The antibody Fv described here covers a mostly helical surface of a bacterial DUF86 domain-containing protein, along with an adjoining loop that carries exposed tyrosines. All structures and binding effects below are computed, and none has been measured.

Target sequence: MREKVKDKGRLEHILQACNDLLASKDKYTFDAVKDDPIIFYGFVKLAEIIGEASYMLTKEFRAKHTEIPWEQMIGLRHVLVHGYYTIKPKQLWNIIEKDIPVLMPQIKQLLDSEKFTEE

Starting Fv: VH: EVQLVQSGAEVKKPGESLKISCKGSGYNFGGSWIGWVRQMPGKGLEWMGIIFVSYDISRYSPSFQGQVTISADKSITTAYLQWSSLKASDTAMYYCARINLDGNGRAFDLWGQGTLVTVSS VL: DIVMTQTPLSSPVTLGQPASISCRSSQSLVDDDGNTQLSWLQQRPGQPPRLLIYEVSNRASGVPDRFSGSGAGTDFTLKISRVEAEDVGVYYCMQTQYADFTFGGGTKVEIK

Backbone model:
């Protein structure tokens, strides 16, 4: 359930998943990710965490920060979880390479600047 | 205003190509899914396929796989349905529709006005 | 493919009287979050479809409260408590739980 008191924690989960994705992308080559399903599913899971945490933010919080592509991350999680689609390893790799370096500092800035309801 | 606006009616001959469009406005088009639905004259609704616009990830109904191409250009907030070679049996009304995951579950909550495609010798 | 079976095929109704439309799915439409992905659409003559009900029983924005949805398991019902002239059209159920989304065959509501 979405609860305003949990918005800070959801942002922290997004930030951690972003850090883990970027560290893992520096550690593994695309060929390693493409050829090893354990490594690939690790990347998939980290992307799912970002989308789930984005979805669980209050709608009020997301509406306040439209510069962040919440709906893209939520939609990506939906693709990864529900099986309507086949995402190719290269598509996921490119998303991580392009979008996560932009998203991570935006989330960091929100955590540093936003006033959150305490638990 | 939140809307999907489709391109105008088409009259074509068998064997011709066609690309019809569906332009979204008033909402975050890139974060949405756009589906295409066929309605043959006097018949019900048939799902043709769907595209997640942000990452160009699509799925086709098996009945339409290989017969049409679904695409999108998020820079102009437009989805497309395309035939390389039309048949007379492609005569139908074609609708685009949106799924918004945040609002109405996985329902098609917004529909274009439809594009009538007539294919005749 | 998930088969969606609608009955009746046609529902002629006297103005002000109720109408009831049934939809049966060939399997469960419950997703991983526990929500049932069954919706109802209205198509008035000469118009595009319009969302009436999503997730079994939730009215879409702007839909009058004379429309209600219910259901459990694989059996679903759309009710119009008092049919008005503007309710003439074809009603479709639709499932979006499984890829190859499917529609019911439609139920025509008309004034007799």

The prefixes H: and L: mark the binder's heavy and light chains, and unprefixed residues belong to the target. Numbering is sequential along each chain. Each step is compared with the baseline, the best design so far.

What does H:W33N/F52H/R106Y do across the heavy-chain CDRs? Predicted affinity is about unchanged, so the starting design remains the baseline. H:Trp33 lies against His78, Tyr84 and Tyr85, H:Phe52 against Gly75 and Val79, and H:Arg106 hydrogen-bonds to His82 and Tyr84. In the variant's shifted pose, H:Asn33 and H:His52 bond to the backbone of Gly75 and Gln72, respectively, while H:Tyr106 meets Tyr55, Ile74, Arg77 and His78. The new contacts may offset those lost.

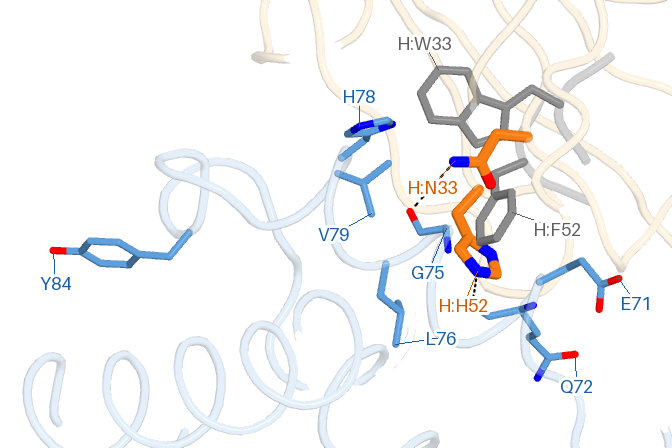
H:F52H and H:W33N near Gln72, Gly75 and His78, with old side chains gray, new ones orange and target residues blue. Only one of the repeated predictions is pictured each time, with dashes for its possible hydrogen bonds; a bond that most other predictions lack is treated as absent in the text.

How does H:Y55N/I57L/R59I fare in CDR-H2? It scores below the baseline. Originally, H:Tyr55 touches Leu76 and Ile95 and hydrogen-bonds to Asp99, H:Ile57 contacts Val79, Tyr85 and Ile87, and H:Arg59 bonds to the Tyr84 backbone. The variant cannot be placed reliably, and no single mutation can be blamed.

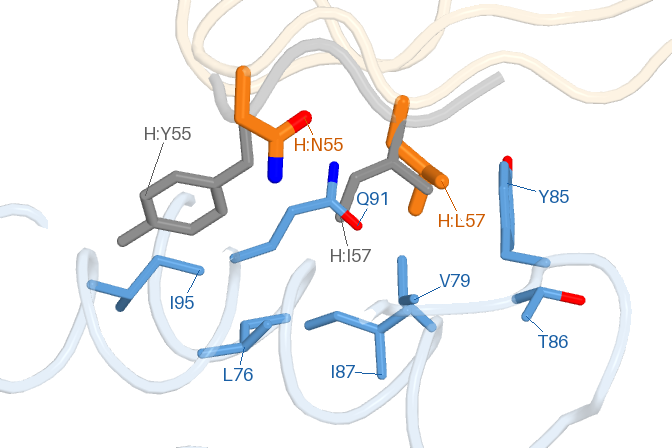
H:Y55N and H:I57L, overlaid on the baseline pose, near Leu76, Val79, Ile87 and Ile95.

What follows from H:N28D in CDR-H1? It is predicted to be tolerated, but is not kept. H:Asn28 hydrogen-bonds to Glu71, whereas aspartate finds no stable partner, which suggests that this bond contributes little.

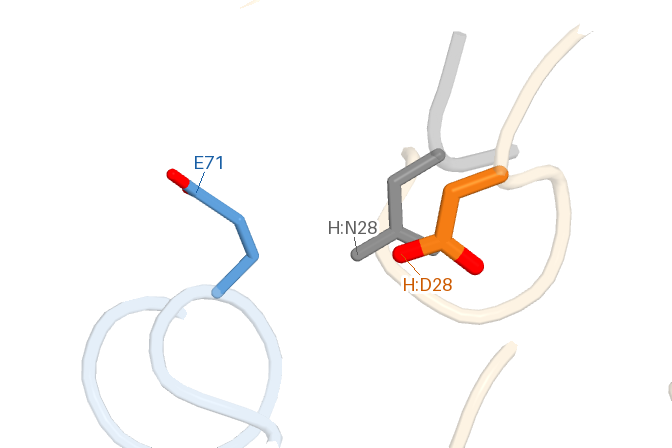
H:N28D beside Glu71.

What happens when H:F52L replaces a ring with a branched side chain? Predicted binding is weaker. The flat phenyl ring rests on Gly75 and Val79, where glycine leaves the helix backbone accessible. Leucine may cover that surface less well, though its pose is uncertain.

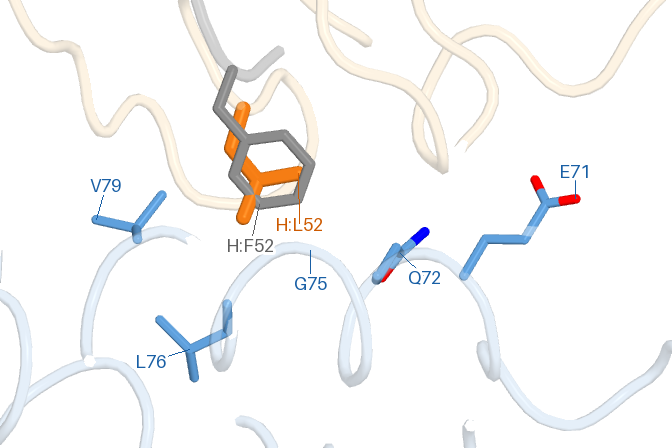
H:F52L near Gln72, Gly75 and Val79.

And H:F52H on its own? Predicted affinity decreases sharply. No dependable pose emerges, but a smaller, polar ring may suit this patch poorly. The same mutation is tolerated within the first step's combination, so its effect appears to depend on its neighbours.

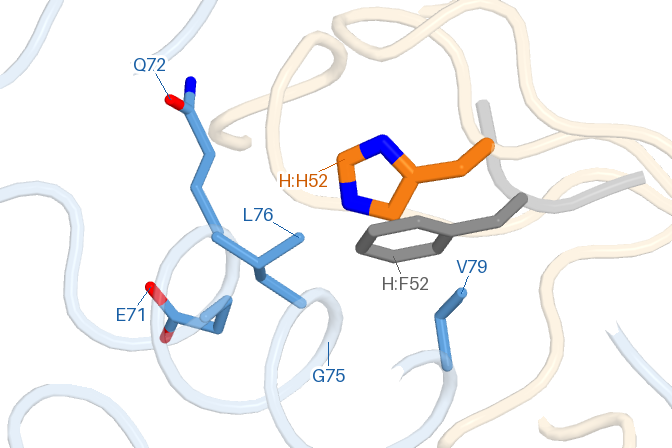
H:F52H near Gly75, Leu76 and Val79.

What does removing a hydroxyl through H:S54A do? It is expected to enhance affinity, and the variant becomes the baseline. Both serine and alanine sit against Gln72. Elsewhere, H:Arg59 gains contact with Tyr85, while H:Phe52 loses Val79 and H:Arg106 loses its bond to His82. These changes do not clearly explain the gain, although alanine may be easier to bury than an unpaired hydroxyl.

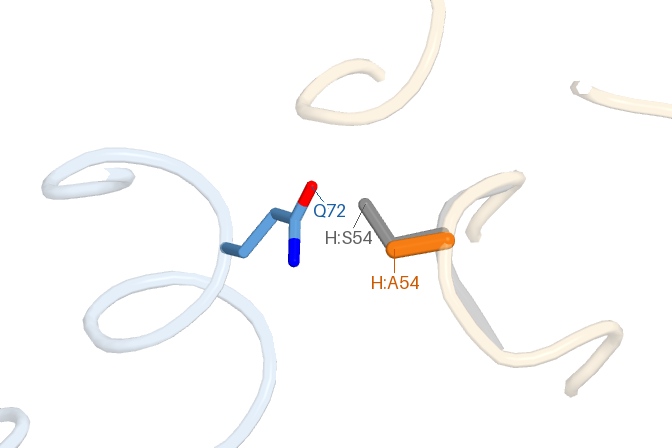
H:S54A beside Gln72.

How does H:F52V compare with this baseline? It scores below it. H:Phe52 now touches Gln72 and Gly75, and valine keeps only Gly75. The binder shifts, with H:Trp33 trading Val79 and Tyr85 for Glu71 and Ile74, and H:Tyr55 losing its bond to Asp99. The larger ring may help hold its neighbours in place.

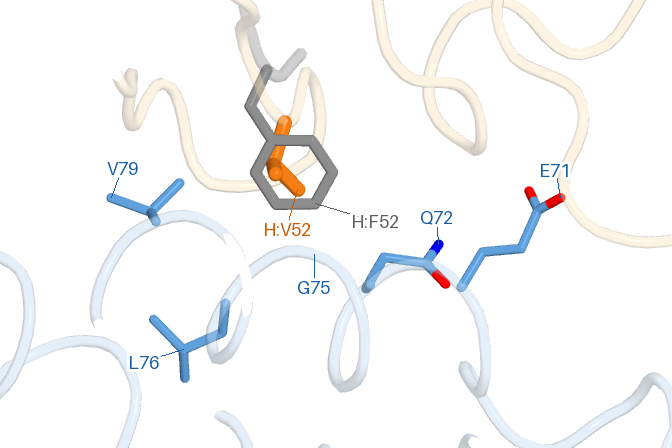
H:F52V near Glu71, Gln72 and Gly75.

What if H:F52Y keeps the ring and adds a hydroxyl? This is predicted to be severely damaging. The added bulk and polarity may fit poorly against the helix, but there is no trustworthy pose to confirm it.

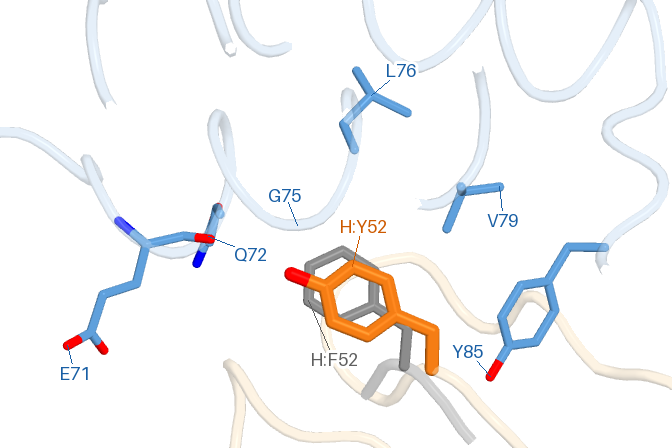
H:F52Y near Gln72, Gly75, Val79 and Tyr85.

What comes of adding a side chain to CDR-H1 with H:G31E? Predicted affinity decreases. Glycine only grazes Glu71 and Gln72, whereas glutamate presses against them, bonds to their backbone and reaches Pro69. The extra contacts do not explain the result. Placing an acid near Glu71, or losing glycine's flexibility, may cost more than they return.

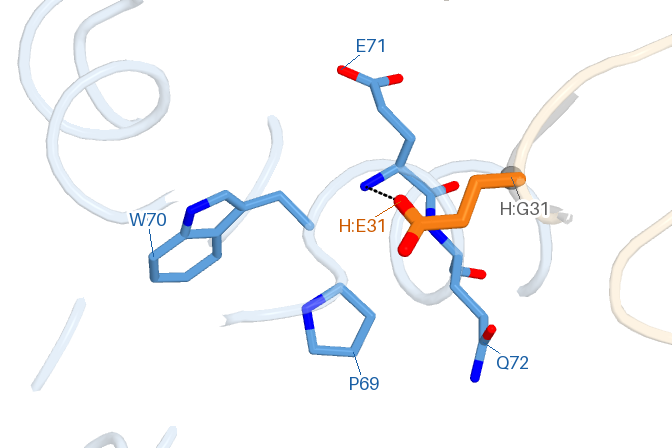
H:G31E near Pro69, Trp70, Glu71 and Gln72.

Where does H:F52Y/S58I/N104S rank? It scores below the baseline. H:Tyr52 retains the Gln72 and Gly75 contacts and bonds to the backbone of Glu71 and Gln72. Position H:58 has no lasting target contact either way, and H:Ser104 gives up a faint one with Lys59. The drop is smaller than for H:F52Y alone, so one or both companion mutations may soften it.

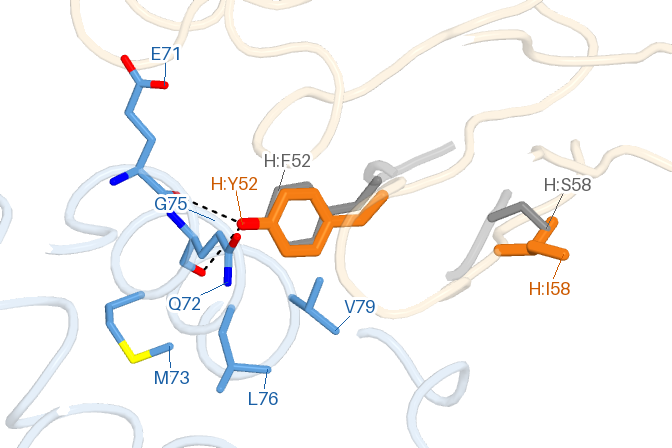
H:F52Y and H:S58I, with Glu71, Gln72, Gly75 and Val79.

What is the effect of H:I50Y in CDR-H2? It is expected to reduce affinity. Isoleucine only brushes Tyr85 in this baseline, and tyrosine makes similarly slight contact with Val79. H:Trp33 loses Tyr85, so the larger residue may disturb the packing next to it.

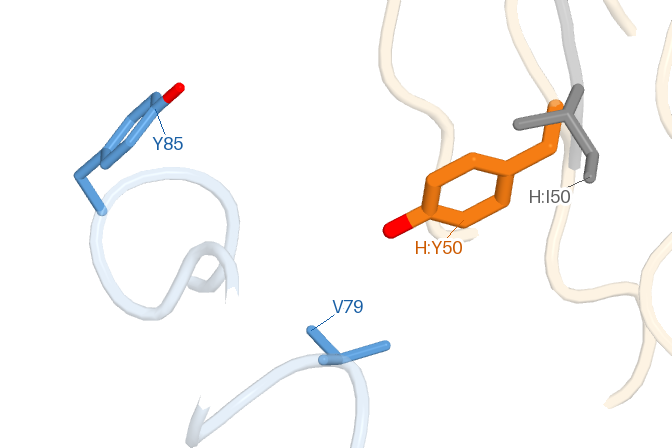
H:I50Y near Val79 and Tyr85.

How does exchanging aromatics through H:W33Y turn out? Predicted binding is weaker. Tryptophan spans His78, Val79 and Tyr85, whereas tyrosine merely skims Gly75, His78 and Val79. In this pose, the broader indole probably bridges helix and loop better.

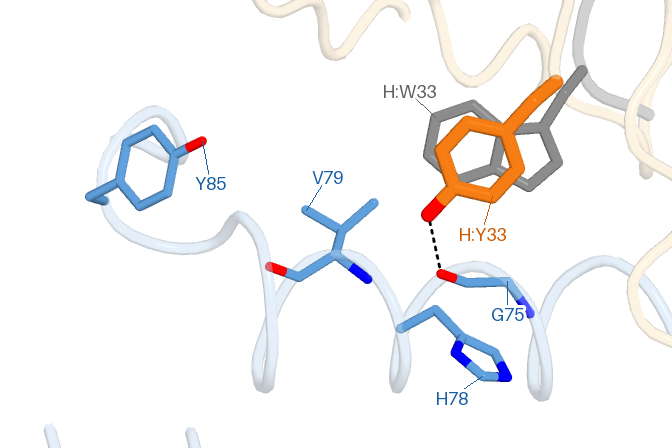
H:W33Y near Gly75, His78, Val79 and Tyr85.

What does H:L101F do in CDR-H3? Predicted affinity increases, and the mutation joins H:S54A in the baseline. Leucine makes no consistent contact in the preceding baseline, while phenylalanine rests on His78, plausibly a favorable meeting of rings. Alongside this, L:Asp33 gains contact with Tyr55, and H:Asp102 exchanges its salt bridge to Arg62 for a hydrogen bond from its own backbone.

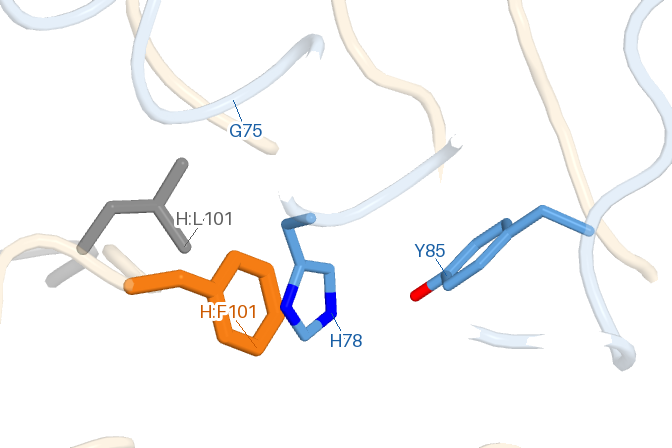
H:L101F near Gly75, His78 and Tyr85.

What results from H:A54S/N104P/R106D? It scores far below the baseline. H:Ser54 still touches Gln72 but reverses an earlier gain. H:Pro104 loses Lys59, and H:Asp106 loses arginine's light contacts with His78, His82 and Tyr84. L:Asp33 also parts from Tyr55. Salt bridges gained from H:Asp102 to Arg2 and Arg62 apparently cannot compensate, and each mutation's share is unknown.

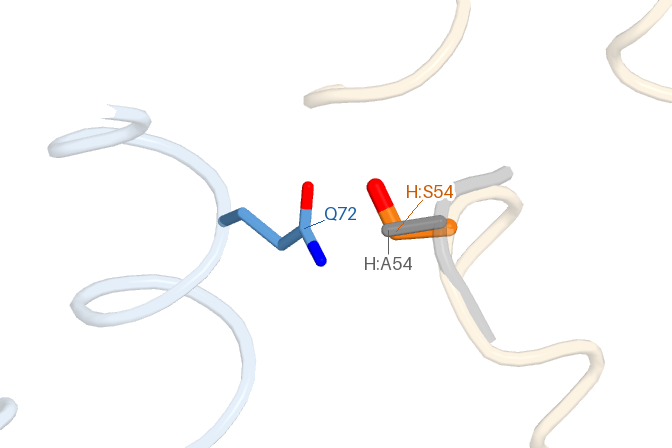
H:A54S beside Gln72.

How does H:S58I fare together with L:Y98L/F101Y? The combination is predicted to be advantageous and enters the baseline. In CDR-L3, L:Leu98 settles against Tyr84, which L:Tyr98 only grazes. Position L:101 stays in marginal contact with Tyr85, H:58 still lacks a steady partner, and H:Ile57 loses Ile87. Closer packing around Tyr84 is a plausible cause, but none of these mutations is tested alone.

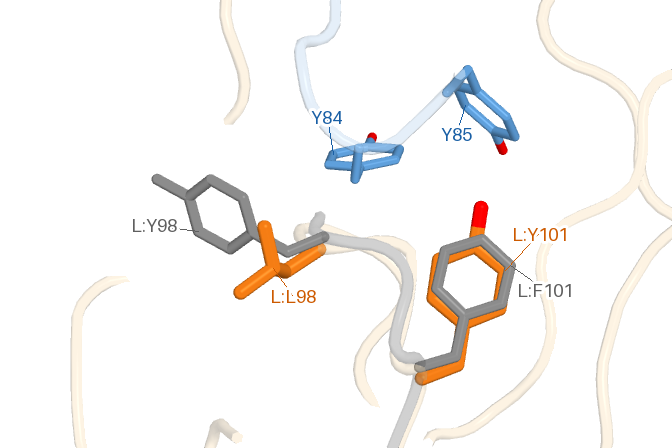
L:Y98L and L:F101Y near Tyr84 and Tyr85.

What about H:N28K together with L:D32Q/A99V? Predicted affinity decreases, and the baseline stands. H:Lys28 bonds to the Thr66 backbone in place of Glu71, and L:Val99 adds Tyr85 to alanine's Tyr84 contact. L:Gln32 touches Val81 but lacks the salt bridge from L:Asp32 to Arg77. Losing that charge pair may be the cost, though the effects cannot be separated.

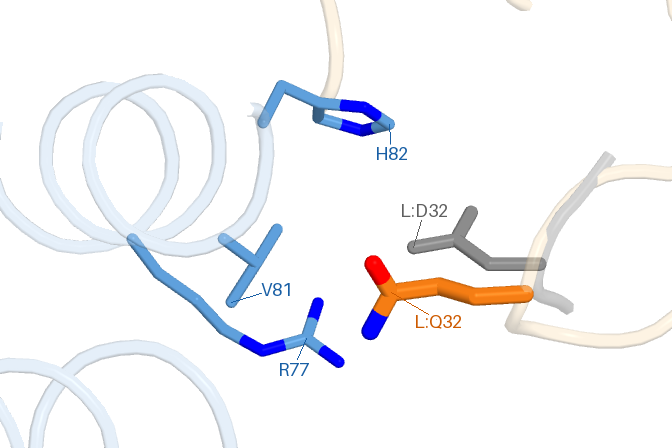
L:D32Q near Arg77, Val81 and His82.

The best design overall carries H:S54A/S58I/L101F and L:Y98L/F101Y. It scores far above the start, and its interface is modelled with confidence.

Final Fv: VH: EVQLVQSGAEVKKPGESLKISCKGSGYNFGGSWIGWVRQMPGKGLEWMGIIFVAYDIIRYSPSFQGQVTISADKSITTAYLQWSSLKASDTAMYYCARINFDGNGRAFDLWGQGTLVTVSS VL: DIVMTQTPLSSPVTLGQPASISCRSSQSLVDDDGNTQLSWLQQRPGQPPRLLIYEVSNRASGVPDRFSGSGAGTDFTLKISRVEAEDVGVYYCMQTQLADYTFGGGTKVEIK

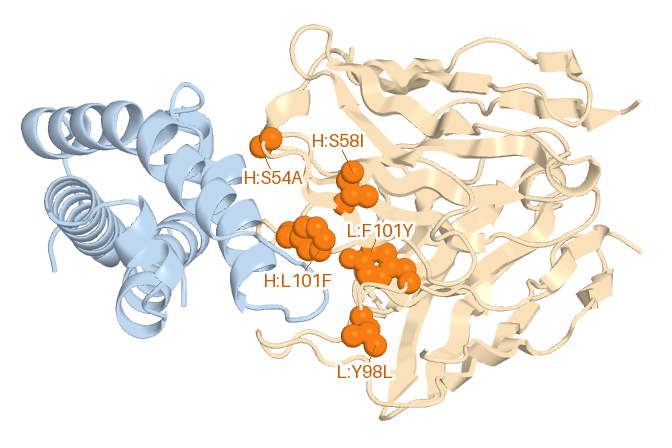
The final complex, with the target pale blue, the binder pale orange and side chains that differ from the start as orange spheres.

Against this target, the predictions favor aromatic coverage of the helix from Gln72 to Val79: phenylalanine at H:52 over Gly75, tryptophan at H:33 reaching across to Tyr85, and phenylalanine at H:101 on His78. A small nonpolar alanine suits H:54, next to Gln72. H:Tyr55 against Leu76, Ile95 and Asp99, H:Arg59 and L:Leu98 around Tyr84, H:Asn104 at Lys59 and an acid at L:32 facing Arg77 also appear worth keeping, though that evidence comes from combined mutations.

The predictions disfavor replacing H:Phe52 alone with an aliphatic or more polar residue, placing tyrosine at H:33 or H:50, and putting glutamate at H:31 near Glu71. Added hydrogen bonds or salt bridges do not by themselves ensure stronger predicted binding, and well-fitted nonpolar side chains appear to be the better guide.